# A nanobody against a Flavobacteriaceae DUF7793 protein

The starting design is a 114-residue nanobody (VHH) that sits across the C-terminal helix and neighbouring strand and loops of its target, a DUF7793 domain-containing protein from Flavobacteriaceae.

Target: MTSEKDIIQFDRAKLWTENGILFCQIRNTNVNLNLEIETLDNYINAVVKLCNGKPMPFLIDLRSSQGTILNPAAKLLAGNNDLKKLRLSEAFIINSIKMKLLINSYKRIFEPVTPFQIFDNLKDGLEYCIKIKNDYYDGER

Starting design: QVQLVESGGGLVQAEGSLRLSCLVSGDISNVISMGWYRQAPGKQREFVARIFYKNPPQYADSVRGRFTISKDNSKKTLYLQMGSLQPEDTAVYYCRLLASEYYWGQGTQVTVSS

Predicted starting complex, target first:
């Protein structure tokens, strides 16, 4: 029996839930286009709707992303109270050293609380998220 | 790498108390949860207590009210205070930590005599 996916598609991002994991795929191929606060606010609203009050591990696929995040947007992402309740952990999927440095800087400067790991492939990131979902929800009694 | 070493097990009479300790070494910067599990002879390993990094402690129904899990971040130590011990609590007790992977200690024997 398969469950239906809830998907919210934006011009440069796709967000959905599957099996208790929140997936966020960012596709920004323009190095000069930075993540702005208005765009991030729309993504946050989509995450909140998709999670529907259920805390989840987040899998954030940045392999097709080349931009950066400006300080106001970084502060919004880090400080949003709904996200703080919903994000159990973050798995970042990357394919470049530049993105690794960006993530580590963001985590150190703005959001050091949420546990995270950086992966170079989807499979390892998904396994990480499944472990955390199971630890939080499934019947370890 | 993370390593876990349990201590504090032993032989105790029914209604007695023990405190288990789990010393954590290695990088703990991204710990998700820490907990205690136990395995009695011939049985499957079972959950006892857990601290998820941002939530109150969680307990198995069989130990709620008798056991208390706590941690001391400065000493990198997880504790299990066990009170009102019964023979059914006899088991090897394991410390577990979840970060990027699951990490388990070697276990410490707790034996409760009647």

Numbering is sequential along each chain and follows no antibody scheme. The binder's I32, F52, Y53 and L98 cover a nonpolar patch formed by target L88, P115, I132 and Y136. Beside it, binder S33, R50 and R96 converge on target D135. Binder N30, Y53 and K54 hydrogen-bond to the target backbone, while CDR3 lies against target Q117 and K131.

All structures and outcomes here are a model's predictions, plausible but untested by experiment. Each step alters the parent, the best binder design so far.

## 1. S33E and S100T

With S33E and S100T, predicted affinity falls sharply. In the parent, S33 hydrogen-bonds to target D135 and S100 rests on target Q117; the variant cannot be placed reliably. Glutamate may repel the aspartate, but the two effects are not separated, and both substitutions are dropped.

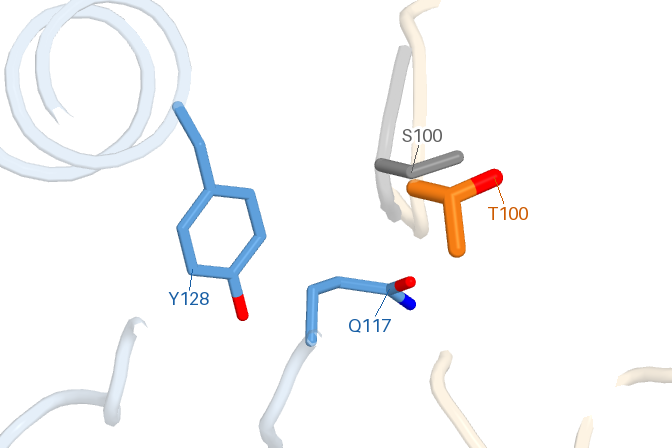
S100T laid onto the parent's pose near target Q117 and Y128, with the old side chain gray, the new one orange and target residues blue. The close-ups each come from a single predicted structure, whose polar contacts are dashed; a bond that most other predictions lack is treated as absent in the text.

## 2. S100R

S100R comes out far ahead in the prediction. Serine touches target Q117 and bonds through its backbone to target K131. Arginine gives up that bond but lies along the target strand, contacting Q117 and F119 and hydrogen-bonding to Q117 and the I118 backbone. Its reach and terminal donors probably explain the gain. Binder N55 also settles against target Y136, and the variant becomes the parent.

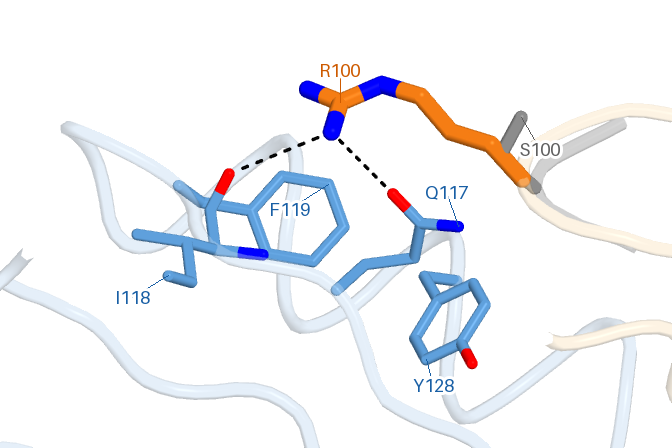
S100R with target Q117, I118, F119 and Y128.

## 3. N30Y and I32M

Together, N30Y and I32M are predicted to be strongly deleterious and are not kept. In the parent's CDR1, N30 bonds to the backbone of target F116, and I32 fits against target P115 and I132. No dependable pose emerges for the variant, perhaps because the longer side chains crowd this site.

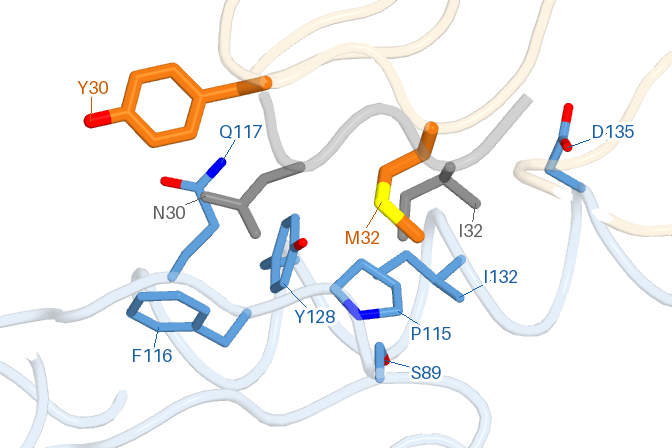
I32M and N30Y with target P115, F116, Q117 and I132.

## 4. V31T, Y53N and L98T

Predicted affinity is much lower with V31T, Y53N and L98T, so the parent stands. Binder V31 only grazes the target, but Y53 covers target L88 and P115, and L98 lies on the target helix. The variant has no well-defined pose. Making these positions more polar plausibly costs nonpolar packing, though no one substitution can be blamed.

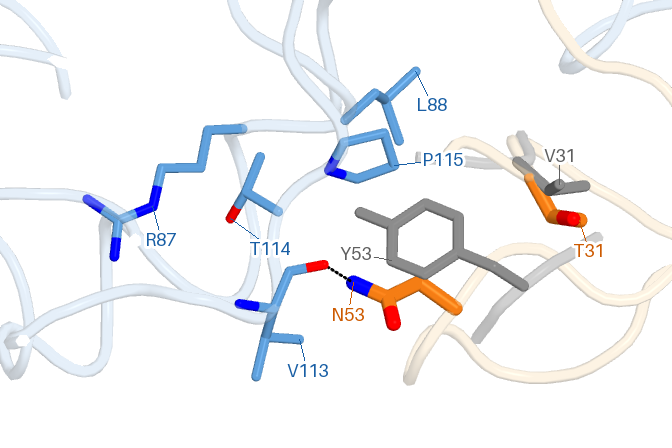
Y53N and V31T with target L88, V113 and P115.

## 5. A99T

A99T comes out behind in the prediction, and alanine stays. Either side chain at this CDR3 position merely brushes target Y128, so the contacts do not explain the loss.

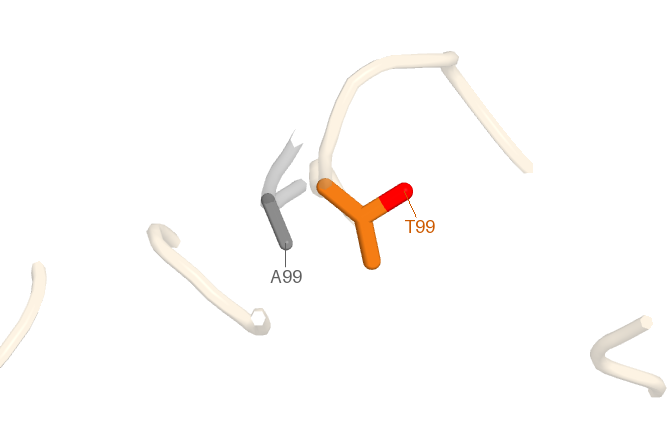
A99T, with no target residue close enough to be drawn.

## 6. S33Q and Y53N

The pair S33Q and Y53N is predicted to destabilize the complex greatly and is discarded. It replaces the serine bonded to target D135 and the tyrosine lying on target L88 and P115, leaving the binder's placement uncertain. Glutamine may be too long, or asparagine too small to stand in for the ring.

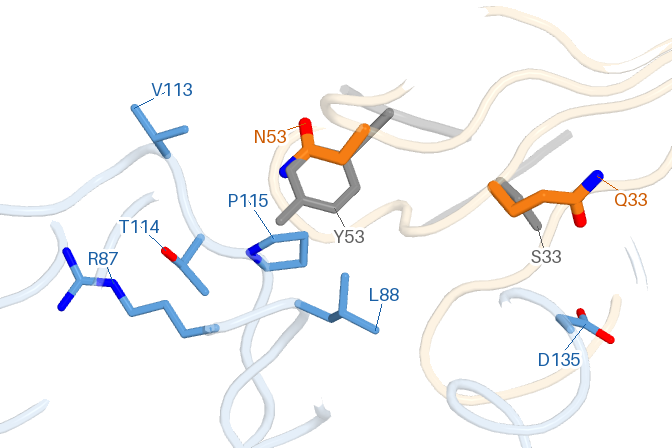
Y53N and S33Q with target L88, P115 and D135.

## 7. I32V and Q58K

Predicted affinity rises with I32V and Q58K. Valine, one carbon smaller, preserves the packing against target P115 and I132. In CDR2, glutamine hardly reaches target Y136, whereas lysine bonds to its backbone; binder N55 meanwhile loses its packing there. A positive charge may suit the acidic stretch near the target's C terminus, although neither substitution is tested alone. Both are carried forward.

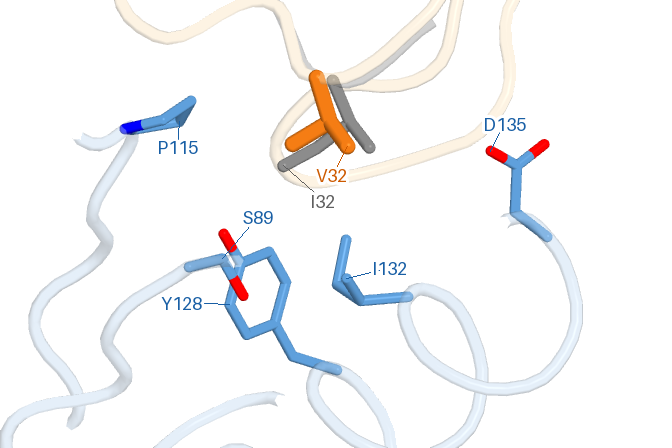
I32V with target P115, Y128 and I132.

## 8. K54G

K54G is predicted to be neutral. Glycine loses the lysine's hydrogen bonds to the backbone of target K84 and R87, while binder Y37 gains a bond to the target G139 backbone and binder N55 to target Y136. These changes may offset one another. The parent keeps K54.

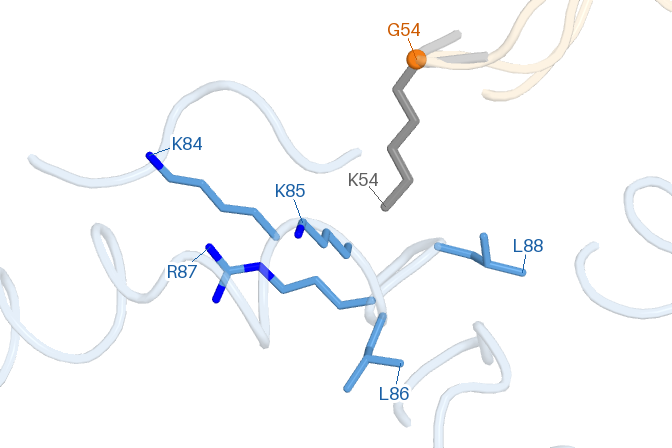
K54G with target residues K84 to L88.

## 9. N30F and R100E

N30F with R100E comes out far behind in the prediction and is dropped. The binder adopts a different pose: F30 lies on target L122, K123 and L126, while E100 pairs with target R63 close to the like-charged target D61. Both original residues hydrogen-bond to the backbone of the target strand, so replacing them may release an anchor.

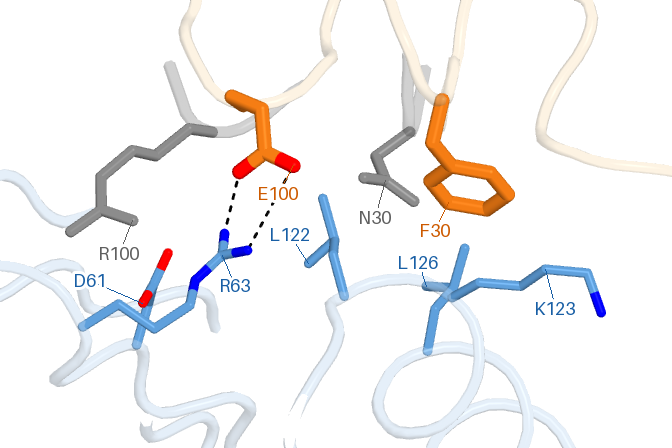
R100E and N30F, with the parent laid onto the new pose, near target D61, R63, L122, K123 and L126.

## 10. R50H and Y53K

R50H and Y53K make predicted affinity fall steeply, and neither is kept. Histidine still touches target D135 but lacks the arginine's salt bridge and backbone bond. Lysine retains contact with target P115 but loses the tyrosine's contacts with target V113 and L88. Binder K54 also releases the target backbone. A new bond from binder Y102 to target D135 apparently cannot repay these CDR2 losses.

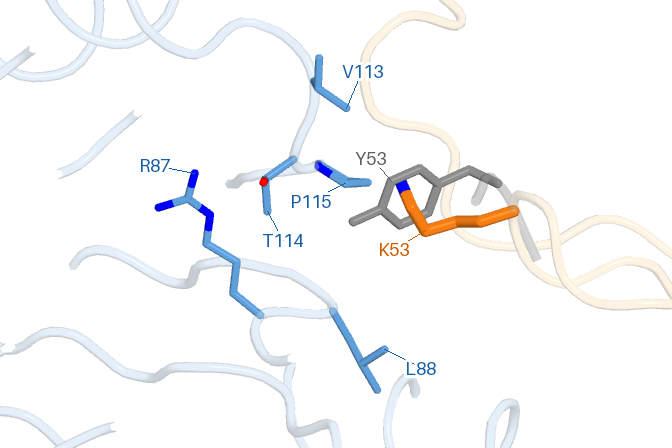
Y53K with target L88, V113 and P115.

## 11. K54G, N55R and Y102I

The combination of K54G, N55R and Y102I is predicted to stabilize the complex and becomes the parent. Where N55 scarcely meets the target, R55 lies on target Y136 and bonds to the backbone of target K84, K85 and R87, taking over the role of binder K54. I102 contacts target K131 as tyrosine does. Binder Y37 and R50 gain packing, while Y53 loses its bond to target L88.

Arginine is well suited to the carbonyls exposed at a helix end, and the adjacent glycine may help it reach them. That remains an inference: only K54G has been tried alone, with a neutral result.

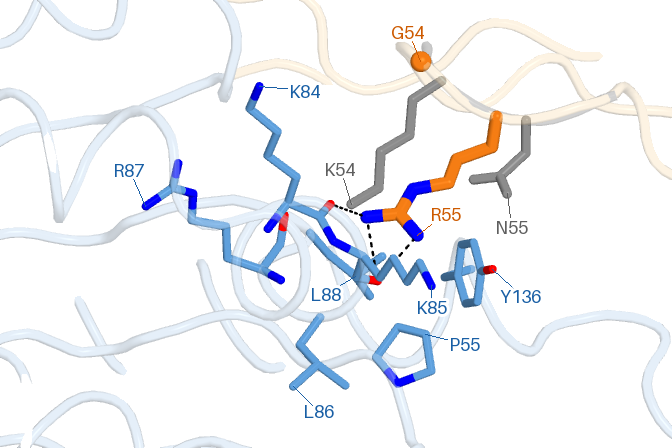
N55R and K54G with target K84, K85, R87 and Y136.

## 12. N30S, L98W and R100V

Predicted affinity is far lower with N30S, L98W and R100V, leaving the parent in place. The variant finds no convincing pose. Serine and valine may be too short to hold the target strand, and tryptophan may overfill the leucine's site against target K131, I132 and D135.

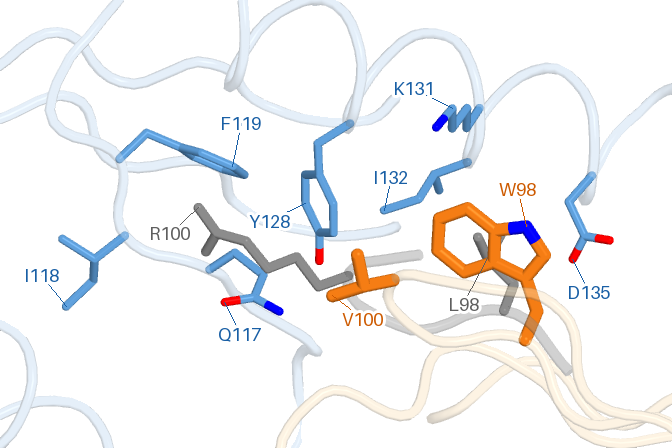
L98W and R100V with target Q117, F119, K131, I132 and D135.

## 13. S29Y and R100D

S29Y and R100D are jointly predicted to be deleterious and are set aside. Binder position 29 only skims target Q117 before and after. Aspartate loses the arginine's hydrogen bonds and packing along the strand, which seems the likelier cause. Binder I102 also parts from target K131.

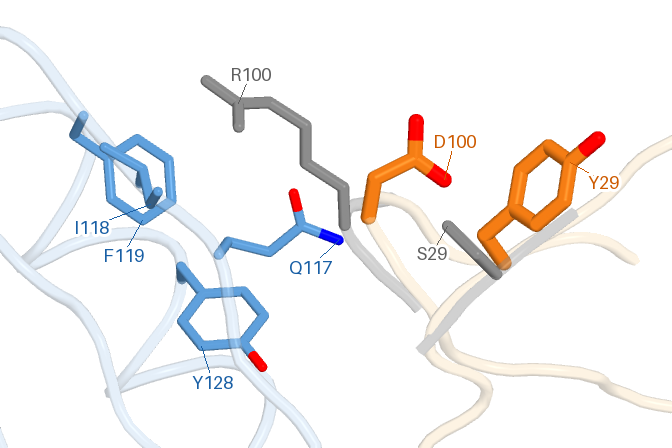
R100D and S29Y with target Q117, I118 and F119.

## 14. E101N

E101N leaves predicted affinity about the same. The glutamate's salt bridge to target K131 gives way to a glancing contact, suggesting that this ion pair contributes little, as is common where water competes for the charges. The parent retains E101.

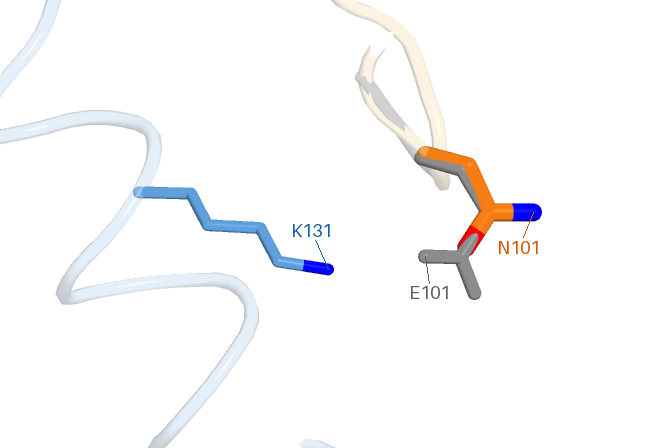
E101N with target K131.

## 15. F52H, Y53H and R100Y

The variant with F52H, Y53H and R100Y comes out behind in the prediction and is not adopted. The histidines preserve much of the aromatic packing and bond to the backbone of target L88 and V113 respectively, though H52 loses target I132. Y100 touches target F119 but lacks the arginine's bonds to target Q117 and I118. Either the CDR2 or the CDR3 changes could be responsible.

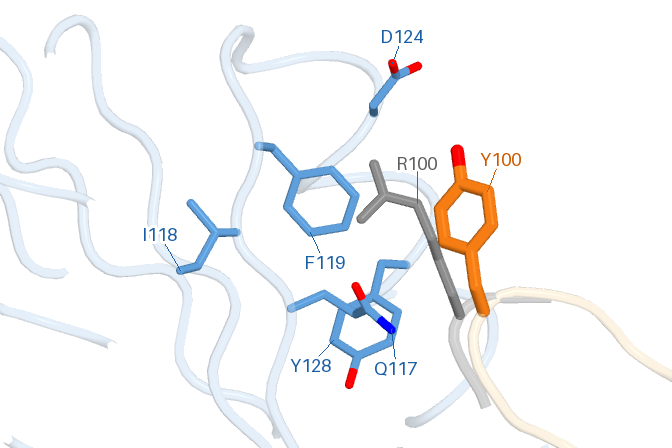
R100Y with target Q117, I118, F119, D124 and Y128.

## 16. R100Y

With R100Y alone, predicted affinity falls, so arginine stays. A bond from the binder backbone to target K131 replaces the arginine's strand contacts, and binder N30 loses its packing against target F116. Bulk alone appears insufficient here, and this substitution could account for the loss in step 15.

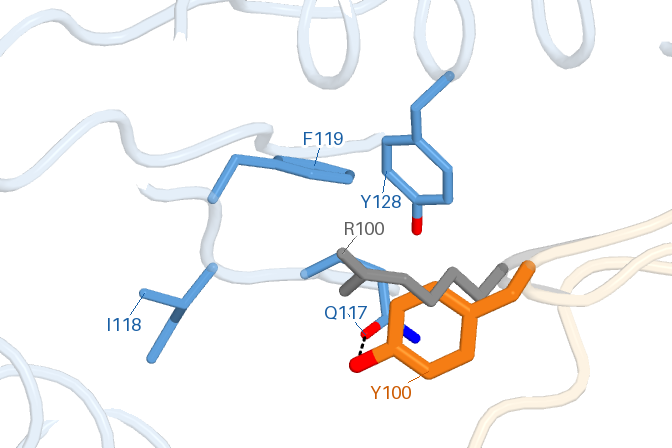
R100Y with target Q117, I118, F119 and Y128.

## 17. L98V

L98V comes out level with the parent in the prediction and is not taken up. Valine keeps contact with target D135 but no longer reaches target K131 or I132, and binder R50 loses its salt bridge. The site seems to tolerate a smaller aliphatic group.

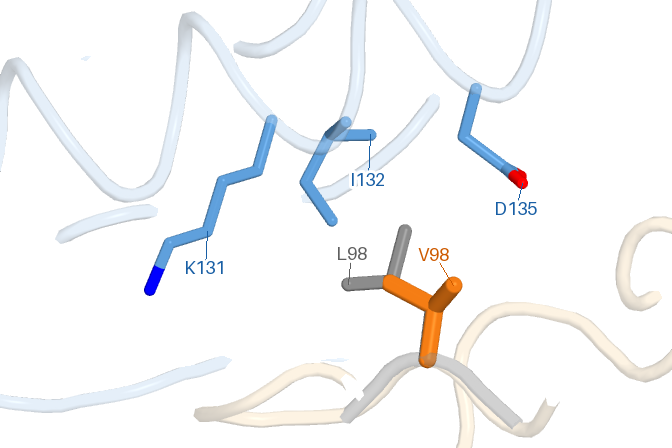
L98V with target K131, I132 and D135.

## 18. K58T

Predicted affinity is essentially unchanged by K58T, and the parent is retained. Its lysine by now forms a salt bridge with target E140, whereas threonine makes no lasting contact. Binder R50 also loses its salt bridge, and R55 its bond to target K84. The contacts do not explain why these losses cost so little.

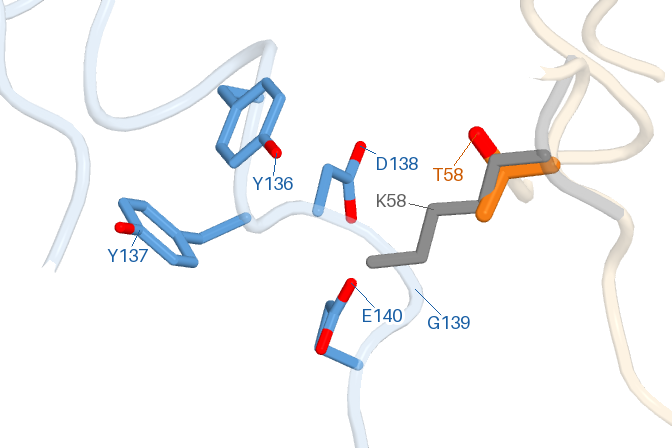
K58T with target residues Y136 to E140.

## The final design

The best design is that of step 11, with predicted affinity far higher than at the start. It carries I32V, K54G, N55R, Q58K, S100R and Y102I.

Final design: QVQLVESGGGLVQAEGSLRLSCLVSGDISNVVSMGWYRQAPGKQREFVARIFYGRPPKYADSVRGRFTISKDNSKKTLYLQMGSLQPEDTAVYYCRLLAREIYWGQGTQVTVSS

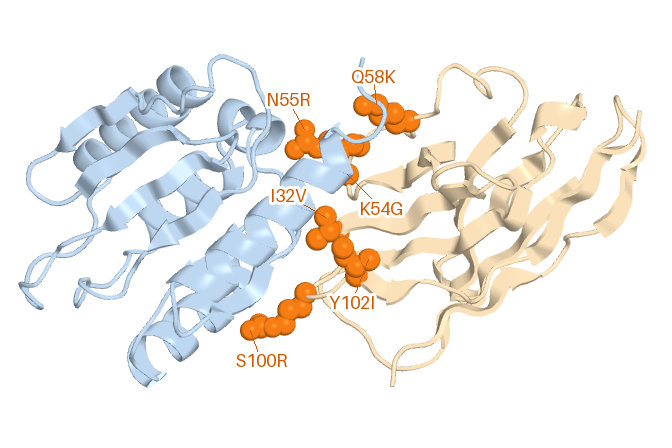
The whole final complex, with the target pale blue, the binder pale orange and side chains that differ from the start as orange spheres.

## What this target wants from a binder

The predictions most clearly favor arginine at binder position 100, where it can both lie along and hydrogen-bond to the target strand from Q117 to F119. With less certain individual credit, they favor binder N30 on the same strand, R55 beside G54 to reach the backbone around target K84 to R87, and S33, R50 and R96 around target D135.

Over the target's nonpolar patch, the favored binder has modest aliphatic side chains at 32 and 98 and aromatic rings at 52 and 53. The salt bridges from binder positions 58 and 101 each appear dispensable.

The predictions disfavor threonine at binder position 99 and tyrosine at 100. Evidence from combined substitutions also argues against acidic residues at 100, longer side chains at 33, bulky rings at 30 or 98, and loss of the ring at 53.